# Refining an antibody against a DUF6894 domain-containing protein

The antibody covers a largely helical surface on its target, a DUF6894 domain-containing protein from Alphaproteobacteria. Two stretches of helix present a mix of hydrophobic and charged side chains, and the site runs on into the C-terminal tail. All structures here are computer models, and all effects on binding are predicted from them rather than measured.

Target sequence: MARYTITISNGETAYEASDIVLPDPDLARDLAVKLAADLFSTRPGPFDASWNRCSVGVVSEEGEQVFEASAAEAALIERDIMRSSLESRADN

Starting antibody Fv: VH: QVQLQESGPGLVKPSETLSLTCTVSGYIGLLLFSWGWIRQPPGKGLEWIGSIDYNGKTNYNPSLKTRVTISVDTSKNQFSLKLSSVTAADTAVYYCARLIPLLSLVTGKYNDVIDIWGQGTMVTVSS VL: QSALTQPPSASGSPGQSVTISCTGTSSDLGRYNYVSWYQQHPGKAPKLMIYEDSERPSGVPDRFSGSKSGNTASLTVSGLQAEDEADYYCSSDDKDGNLVFGGGTKLTVL

Co-folded model of the target and the binder:
Amino acid sequence: MARYTITISNGETAYEASDIVLPDPDLARDLAVKLAADLFSTRPGPFDASWNRCSVGVVSEEGEQVFEASAAEAALIERDIMRSSLESRADN
Amino acid sequence: QVQLQESGPGLVKPSETLSLTCTVSGYIGLLLFSWGWIRQPPGKGLEWIGSIDYNGKTNYNPSLKTRVTISVDTSKNQFSLKLSSVTAADTAVYYCARLIPLLSLVTGKYNDVIDIWGQGTMVTVSS
Amino acid sequence: QSALTQPPSASGSPGQSVTISCTGTSSDLGRYNYVSWYQQHPGKAPKLMIYEDSERPSGVPDRFSGSKSGNTASLTVSGLQAEDEADYYCSSDDKDGNLVFGGGTKLTVL
């Protein structure tokens, strides 16, 4: 278990979640991309290139940057995570 | 590899609370997905009861929401259903389920897909 | 009352094609709402057959196909086989994020 801080910003901090306790940094990244997708879902309209100006970051409590992407990249990563569970199931 | 198994009493008295637990195996924590309950009265169709997401946010069928509580115990990899004040109309097979929320990049809206169902458990409300 | 309307039954002979419809409002089945289809054999849990209107999970035969036009989604089963005899349910999210099921269609193979 470790503590993480997740931020989503456009040059100013637009969203920050601190003191998130998770068992490993891969789950912190997955949560960060899910939070970015959730913020996108609160805005009407299509996904567009303006999301490339926003960033998503995960920092450990020791100050290590464990993940960074544009919000556009984060939304695509989230989508791929969700779809991969549907694709891998049938191959078993 | 991910499996869901319902457990709980198969018989509940009228006016009491129906209580079921779903145990999730083959998946670490209950993160990213939503976890839900569906029921099916004998010989009838599927009815959505409600769900809980990774943030603990619940979404309940409006026709049931005053009687429904869904909760999660991440330490046991379990989520649960409580349905209060039951009547014979609550007799059904109850399924737990994993919901995959798929984001539309056109609308920004999620659409839920159930990719994993439990085997179902029959609950009878005796009158 | 279901907001998604399916015929209560459908039938076809082995080797033929059958199409099951699912009709809703634009808020339930409009161009922005995805439809899923589930197959249920007697005494068994449902199984996902189609998601996002027309996508098949791996392992679902390609004789199962989905489409949507206007406020009507369709599941087509071609090359009908005896094991396709089952109940079929469509599903979508409503405007509040609640999952909604159609009333179900019993498919009989003659």
């Amino acid at each position: 278990m470790a503590r993480y801080t997740i931020t989503i910003s456009n040059g100013e901090t637009a969203y920050e979640a601190s003191d998130i306790v998770l068992p490993d940094p891969d789950l912190a990244r997955d949560l960060a991309v899910k939070l970015a997708a959730d913020l996108f879902s609160t805005r009407p309209g299509p996904f567009d290139a303006s999301w490339n100006r926003c960033s998503v970051g995960v920092v450990s409590e020791e100050g290590e940057q464990v993940f960074e992407a544009s919000a556009a990249e984060a939304a695509l990563i989230e989508r791929d995570i969700m779809r991969s569970s549907l694709e891998s199931r049938a191959d078993n | 590899q991910v499996q869901l198994q319902e457990s709980g009493p198969g018989l509940v008295k009228p006016s009491e609370t129906l209580s079921l637990t779903c145990t999730v195996s083959g998946y670490i924590g209950l993160l990213l997905f939503s976890w839900g309950w569906i029921r099916q009265p004998p010989g009838k169709g599927l009815e959505w009861i409600g769900s809980i997401d990774y943030n603990g946010k619940t979404n309940y069928n409006p026709s049931l929401k005053t009687r429904v509580t869904i909760s999660v115990d991440t330490s046991k990899n379990q989520f649960s259903l409580k349905l209060s004040s039951v009547t014979a109309a609550d007799t059904a097979v109850y399924y737990c389920a994993r919901l995959i929320p798929l984001l539309s990049l056109v609308t920004g809206k999620y659409n839920d897909v159930i990719d994993i169902w439990g085997q179902g458990t029959m609950v009878t409300v005796s009158s | 009352q279901s907001a998604l309307t399916q015929p209560p039954s459908a039938s076809g002979s082995p080797g033929q094609s059958v199409t099951i419809s699912c009709t809703g409002t634009s808020s339930d089945l409009g161009r922005y709402n995805y439809v899923s289809w589930y197959q249920q054999h007697p005494g068994k849990a449902p199984k996902l057959m189609i998601y996002e209107d027309s996508e098949r999970p791996s392992g679902v035969p390609d004789r199962f196909s989905g489409s949507k036009s206007g406020n009507t989604a369709s599941l087509t089963v071609s090359g009908l086989q005896a094991e396709d005899e089952a109940d079929y349910y469509c599903s979508s999210d409503d405007k509040d994020g609640n999952l909604v099921f159609g009333g179900g269609t019993k498919l009989t193979v003659l």

Heavy-chain residues carry the prefix H:, light-chain residues L:, and target residues none. Numbering is sequential along each chain. Each variant makes one swap in the incumbent, the best design so far, and is compared with it.

## Around Arg89 and Lys34

H:Asp115, in CDR-H3, lies against Leu86 and forms a salt bridge with Arg89. With H:Asp115→Trp applied, predicted binding drops sharply. The model finds no reliable placement for the antibody, so new contacts cannot be read. A bulky, neutral ring probably makes a poor substitute for a carboxylate beside arginine.

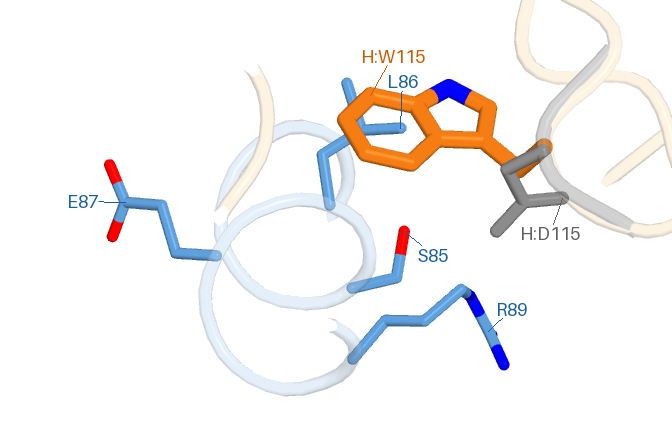
H:Asp115→Trp overlaid on the earlier pose near Leu86 and Arg89, with the old side chain gray, the new one orange and target residues blue. Throughout, dashed lines are the polar contacts of just the one model drawn; the text counts only contacts that most of the models share.

H:Asp115→Ser replaces the same salt-bridging residue with a small polar one. This makes for a worse predicted binder, again with an uncertain pose. Serine is unlikely to crowd anything, which suggests that the missing charge matters in itself.

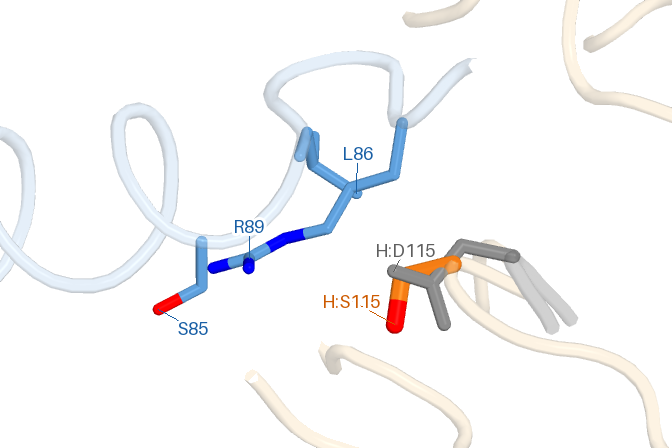
H:Asp115→Ser beside Ser85, Leu86 and Arg89.

In CDR-H1, H:Leu32 rests on Asp30 and Lys34. Introducing H:Leu32→Arg greatly decreases predicted affinity, and no dependable pose emerges. Arginine could in principle pair with Asp30, but it may sacrifice leucine's packing while bringing a positive charge close to Lys34.

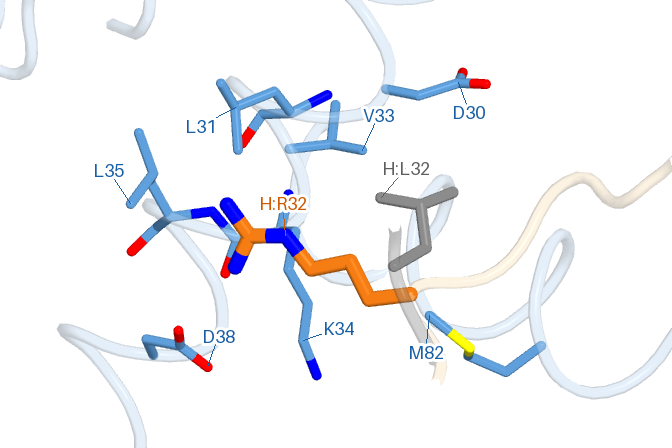
H:Leu32→Arg overlaid on the earlier pose near Asp30, Leu31 and Lys34.

## The Met82 and Leu86 patch

H:Leu102→Met alters a CDR-H3 residue that sits against Met82. The result is a looser predicted binder than the incumbent. The antibody docks differently, with the methionine touching Thr13, Pro46 and Phe47. Branched leucine may hold the original arrangement better than flexible methionine, though the changed pose makes a local explanation tentative.

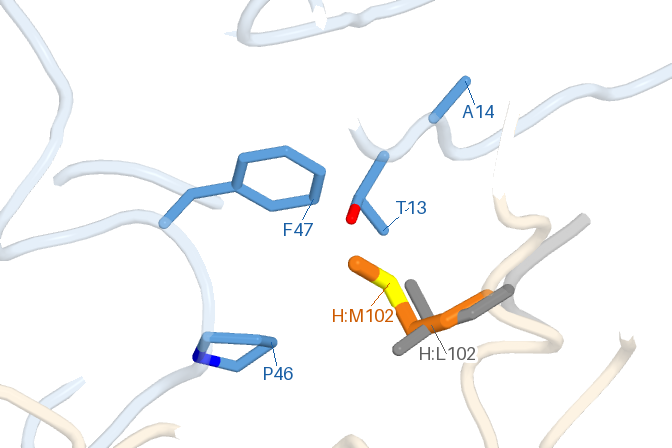
H:Leu102→Met near Thr13, Pro46 and Phe47, with the old binder overlaid on the new pose.

The framework residue L:Tyr51 leans on Leu86. Engineered into the incumbent, L:Tyr51→Gly is expected to loosen binding greatly. The placement becomes unreliable. Removing the ring probably uncovers Leu86, and glycine may also unsettle the framework that supports the loops.

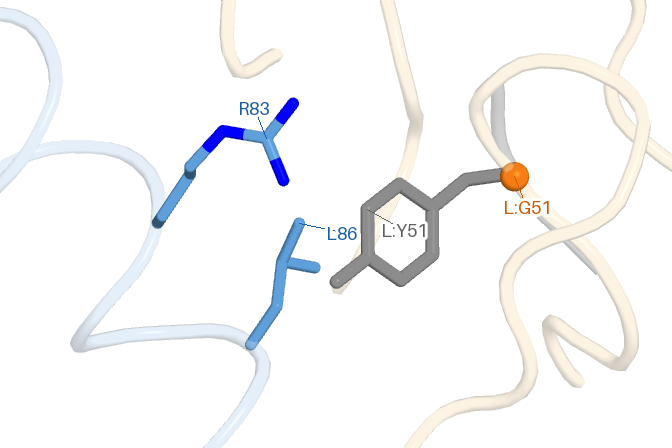
L:Tyr51→Gly overlaid on the earlier pose beside Arg83 and Leu86.

## CDR-H3 and its neighbours

H:Val106, in CDR-H3, only grazes Gly45 and Pro46. With H:Val106→Asp applied, predicted binding is enhanced, and this variant becomes the incumbent. The aspartate brushes the same residues and Phe47, so its own contacts do not explain the gain. Hydrogen bonds appear elsewhere: from the H:Val2 backbone to Arg89, and from H:Arg98 and H:Asp115 to the backbones of Ser85 and Glu87, respectively. The effect may be indirect, through how the loop settles.

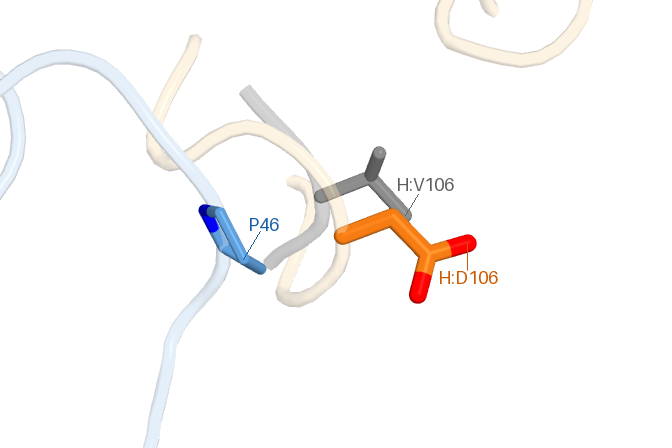
H:Val106→Asp beside Pro46.

H:Phe33, in CDR-H1, now contacts Met82 and Ser85. H:Phe33→Tyr makes for an essentially unchanged predicted binder, and the incumbent stays. Tyrosine keeps Met82 but leaves Ser85. CDR-H3 gains packing on Met82 and Leu86, while the new hydrogen bonds from H:Val2 and H:Arg98 disappear. The ring seems to do the work, with no net benefit from the hydroxyl.

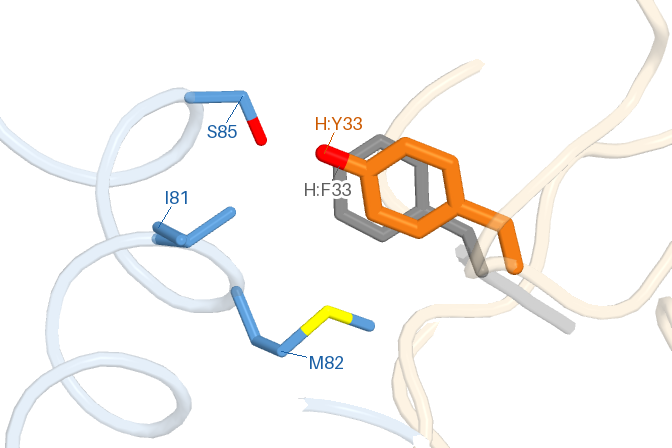
H:Phe33→Tyr near Ile81, Met82 and Ser85.

H:Tyr110, in CDR-H3, hydrogen-bonds to Lys34 and Asp38 and lies against Ala37, Asp38 and Ser41. Introducing H:Tyr110→Lys steeply lowers predicted affinity. The lysine forms a salt bridge with Asp38, but it sits near the like charge of Lys34 and loses the ring's packing. H:Leu103 also leaves Ala37. Tyrosine likely suits this spot because its hydroxyl can both donate and accept hydrogen bonds, serving two oppositely charged partners.

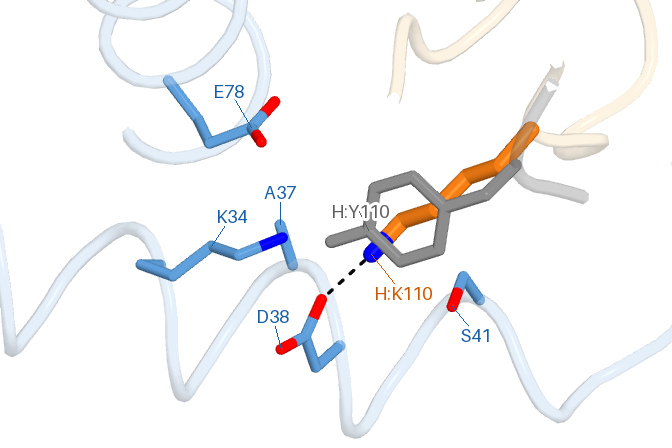
H:Tyr110→Lys among Lys34, Ala37, Asp38 and Ser41.

H:Leu105, also in CDR-H3, touches Phe47 and Arg79 and shares a backbone hydrogen bond with Phe47. H:Leu105→Asp is predicted to bind about as tightly as the incumbent and is not kept. The pose shifts, and the aspartate gives up Phe47 for a salt bridge with Arg79. The exchange appears roughly even.

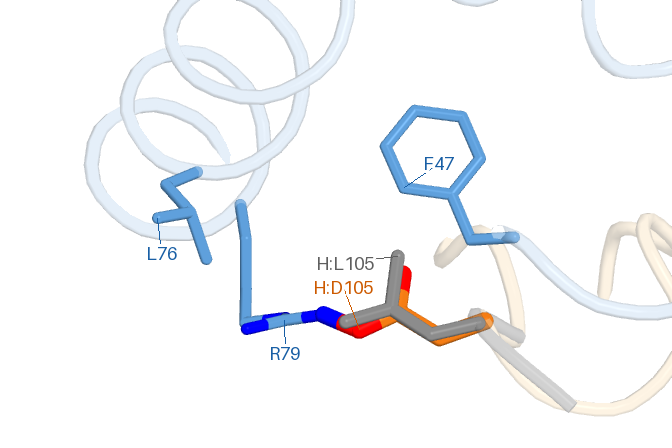
H:Leu105→Asp near Phe47, Leu76 and Arg79.

H:Leu105→Tyr starts from the same contacts with Phe47 and Arg79. In the model, this swap tightens binding, and it joins H:Asp106 in the incumbent. The pose shifts here too. The ring settles against Phe40 and Ala75, and the tyrosine hydrogen-bonds to Glu78. Elsewhere, H:Ile100 gains contact with Leu86 and H:Pro101 with Met82, although some earlier bonds are lost. Tyrosine plausibly benefits from combining packing with a polar bond in a niche that neither leucine nor aspartate engages.

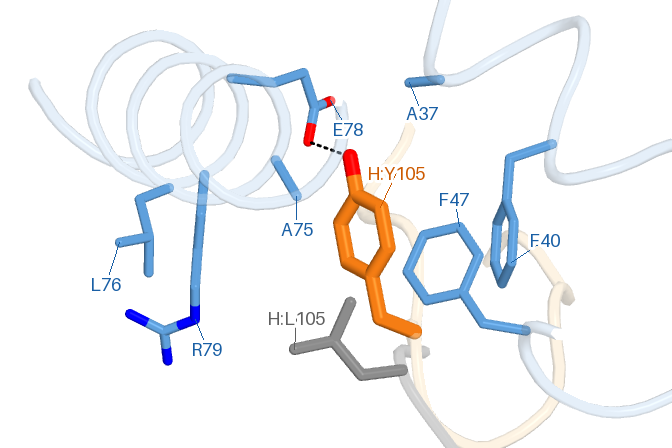
H:Leu105→Tyr near Phe40, Ala75 and Glu78.

## The flanks of the heavy-chain footprint

In the shifted pose, H:Leu32 covers Leu31 as well as Asp30 and Lys34. With H:Leu32→Arg applied to this incumbent, predicted binding is greatly reduced. No trustworthy pose is found. The same outcome in two backgrounds supports a preference for compact hydrophobic packing over a long, positive side chain.

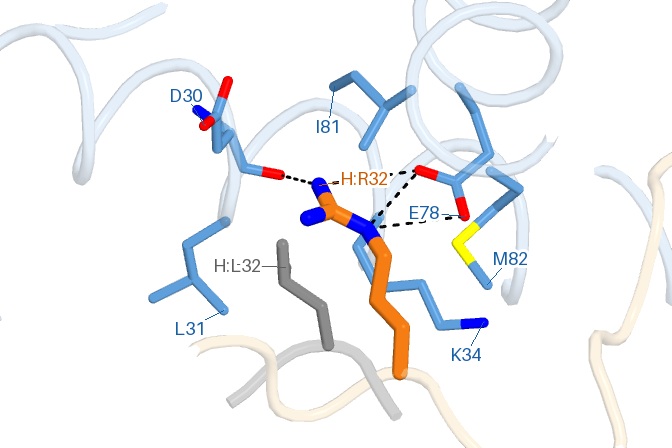
H:Leu32→Arg near Asp30, Leu31 and Lys34.

H:Asp115 now hydrogen-bonds to Ser85 and holds Arg89 through both a salt bridge and a backbone hydrogen bond. H:Asp115→Arg makes for a far worse predicted binder. The antibody adopts a different pose, with the arginine against Phe47. Repulsion from Arg89 probably disfavors the original site. Tryptophan, serine and arginine all lack the negative charge, and all fall short.

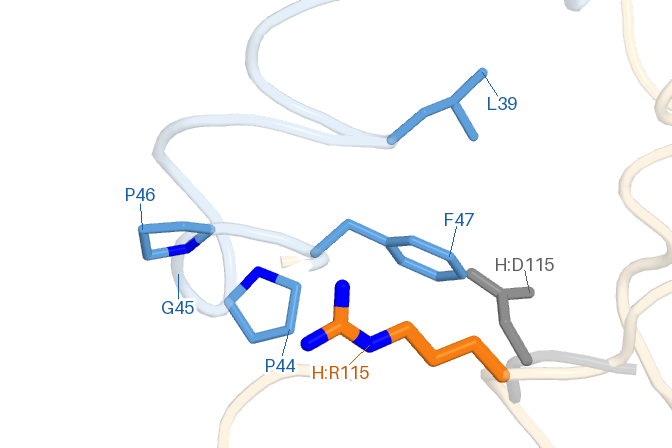
H:Asp115→Arg near Pro44, Pro46 and Phe47, with the old binder overlaid on the new pose.

## CDR-L2 and CDR-H2

L:Ser58, in CDR-L2, makes a backbone-to-backbone hydrogen bond with Leu86. Introducing L:Ser58→Thr leaves predicted affinity about the same, so serine stays. Threonine keeps that bond, adds others to the backbones of Glu87 and Ser88, and rests on Ser88. These may be worth little at the edge of the site, where water competes for polar groups.

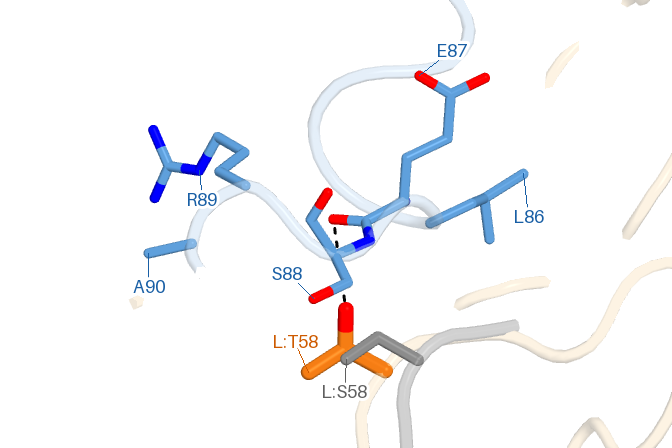
L:Ser58→Thr beside Leu86, Glu87 and Ser88.

H:Tyr54, in CDR-H2, lies across Leu31, Lys34, Leu35 and Asp38, and hydrogen-bonds to Asp38. H:Tyr54→Phe is expected to bind about as tightly as the incumbent and is not adopted. Phenylalanine loses Asp38 but keeps the other contacts, suggesting that the ring matters more than the hydroxyl.

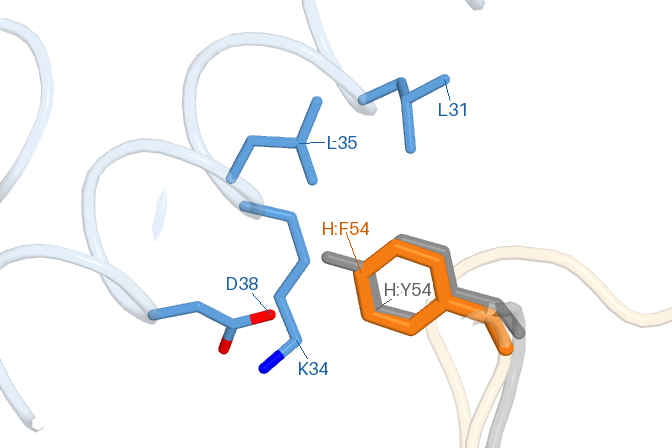
H:Tyr54→Phe against Leu31, Lys34, Leu35 and Asp38.

L:Ser58→Lys returns to the residue whose backbone bonds with Leu86. This swap roughly preserves predicted binding, and the incumbent stands. Lysine makes only glancing contact with Ser88, and the backbone bond is gone. Since neither adding nor removing bonds here makes much difference, the position seems to contribute little.

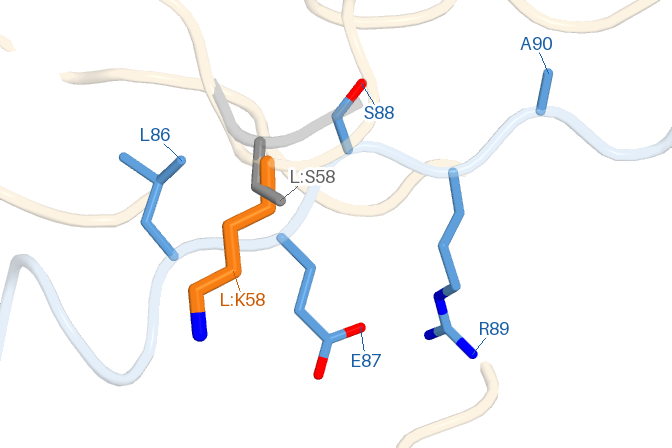
L:Ser58→Lys beside Leu86, Glu87 and Ser88.

## The whole interface

The best design carries H:Val106→Asp and H:Leu105→Tyr. It is predicted to bind far better than the starting antibody, and its interface is modelled with confidence.

Final antibody Fv: VH: QVQLQESGPGLVKPSETLSLTCTVSGYIGLLLFSWGWIRQPPGKGLEWIGSIDYNGKTNYNPSLKTRVTISVDTSKNQFSLKLSSVTAADTAVYYCARLIPLLSYDTGKYNDVIDIWGQGTMVTVSS VL: QSALTQPPSASGSPGQSVTISCTGTSSDLGRYNYVSWYQQHPGKAPKLMIYEDSERPSGVPDRFSGSKSGNTASLTVSGLQAEDEADYYCSSDDKDGNLVFGGGTKLTVL

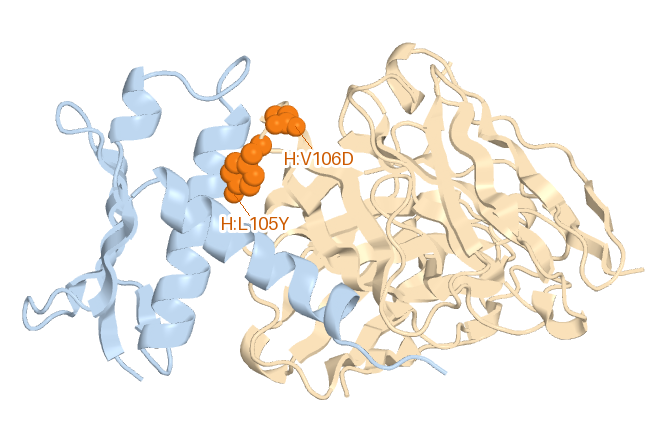
The final complex, with the target pale blue, the antibody pale orange and the side chains that differ from the start as orange spheres.

The predictions favor a binder that covers hydrophobic surface on both helical stretches. On one, that means leucine at H:32 and an aromatic ring at H:54 around Leu31 and Lys34, with H:Tyr110 bridging Lys34 and Asp38. On the other, it means leucine at H:102 and a ring at H:33 against Met82, L:Tyr51 against Leu86, and aspartate at H:115 facing Arg89. In CDR-H3, they also favor tyrosine at H:105, reaching Phe40, Ala75 and Glu78, and aspartate at H:106, whose benefit appears indirect.

The models tolerate either phenylalanine or tyrosine at H:33 and H:54, and varied polar side chains at L:58. They argue against placing positive charge beside Lys34 or Arg89, removing the H:115 carboxylate, stripping the L:51 ring, or trading H:Leu102 for methionine. An added salt bridge or hydrogen bond is best judged alongside the packing it displaces.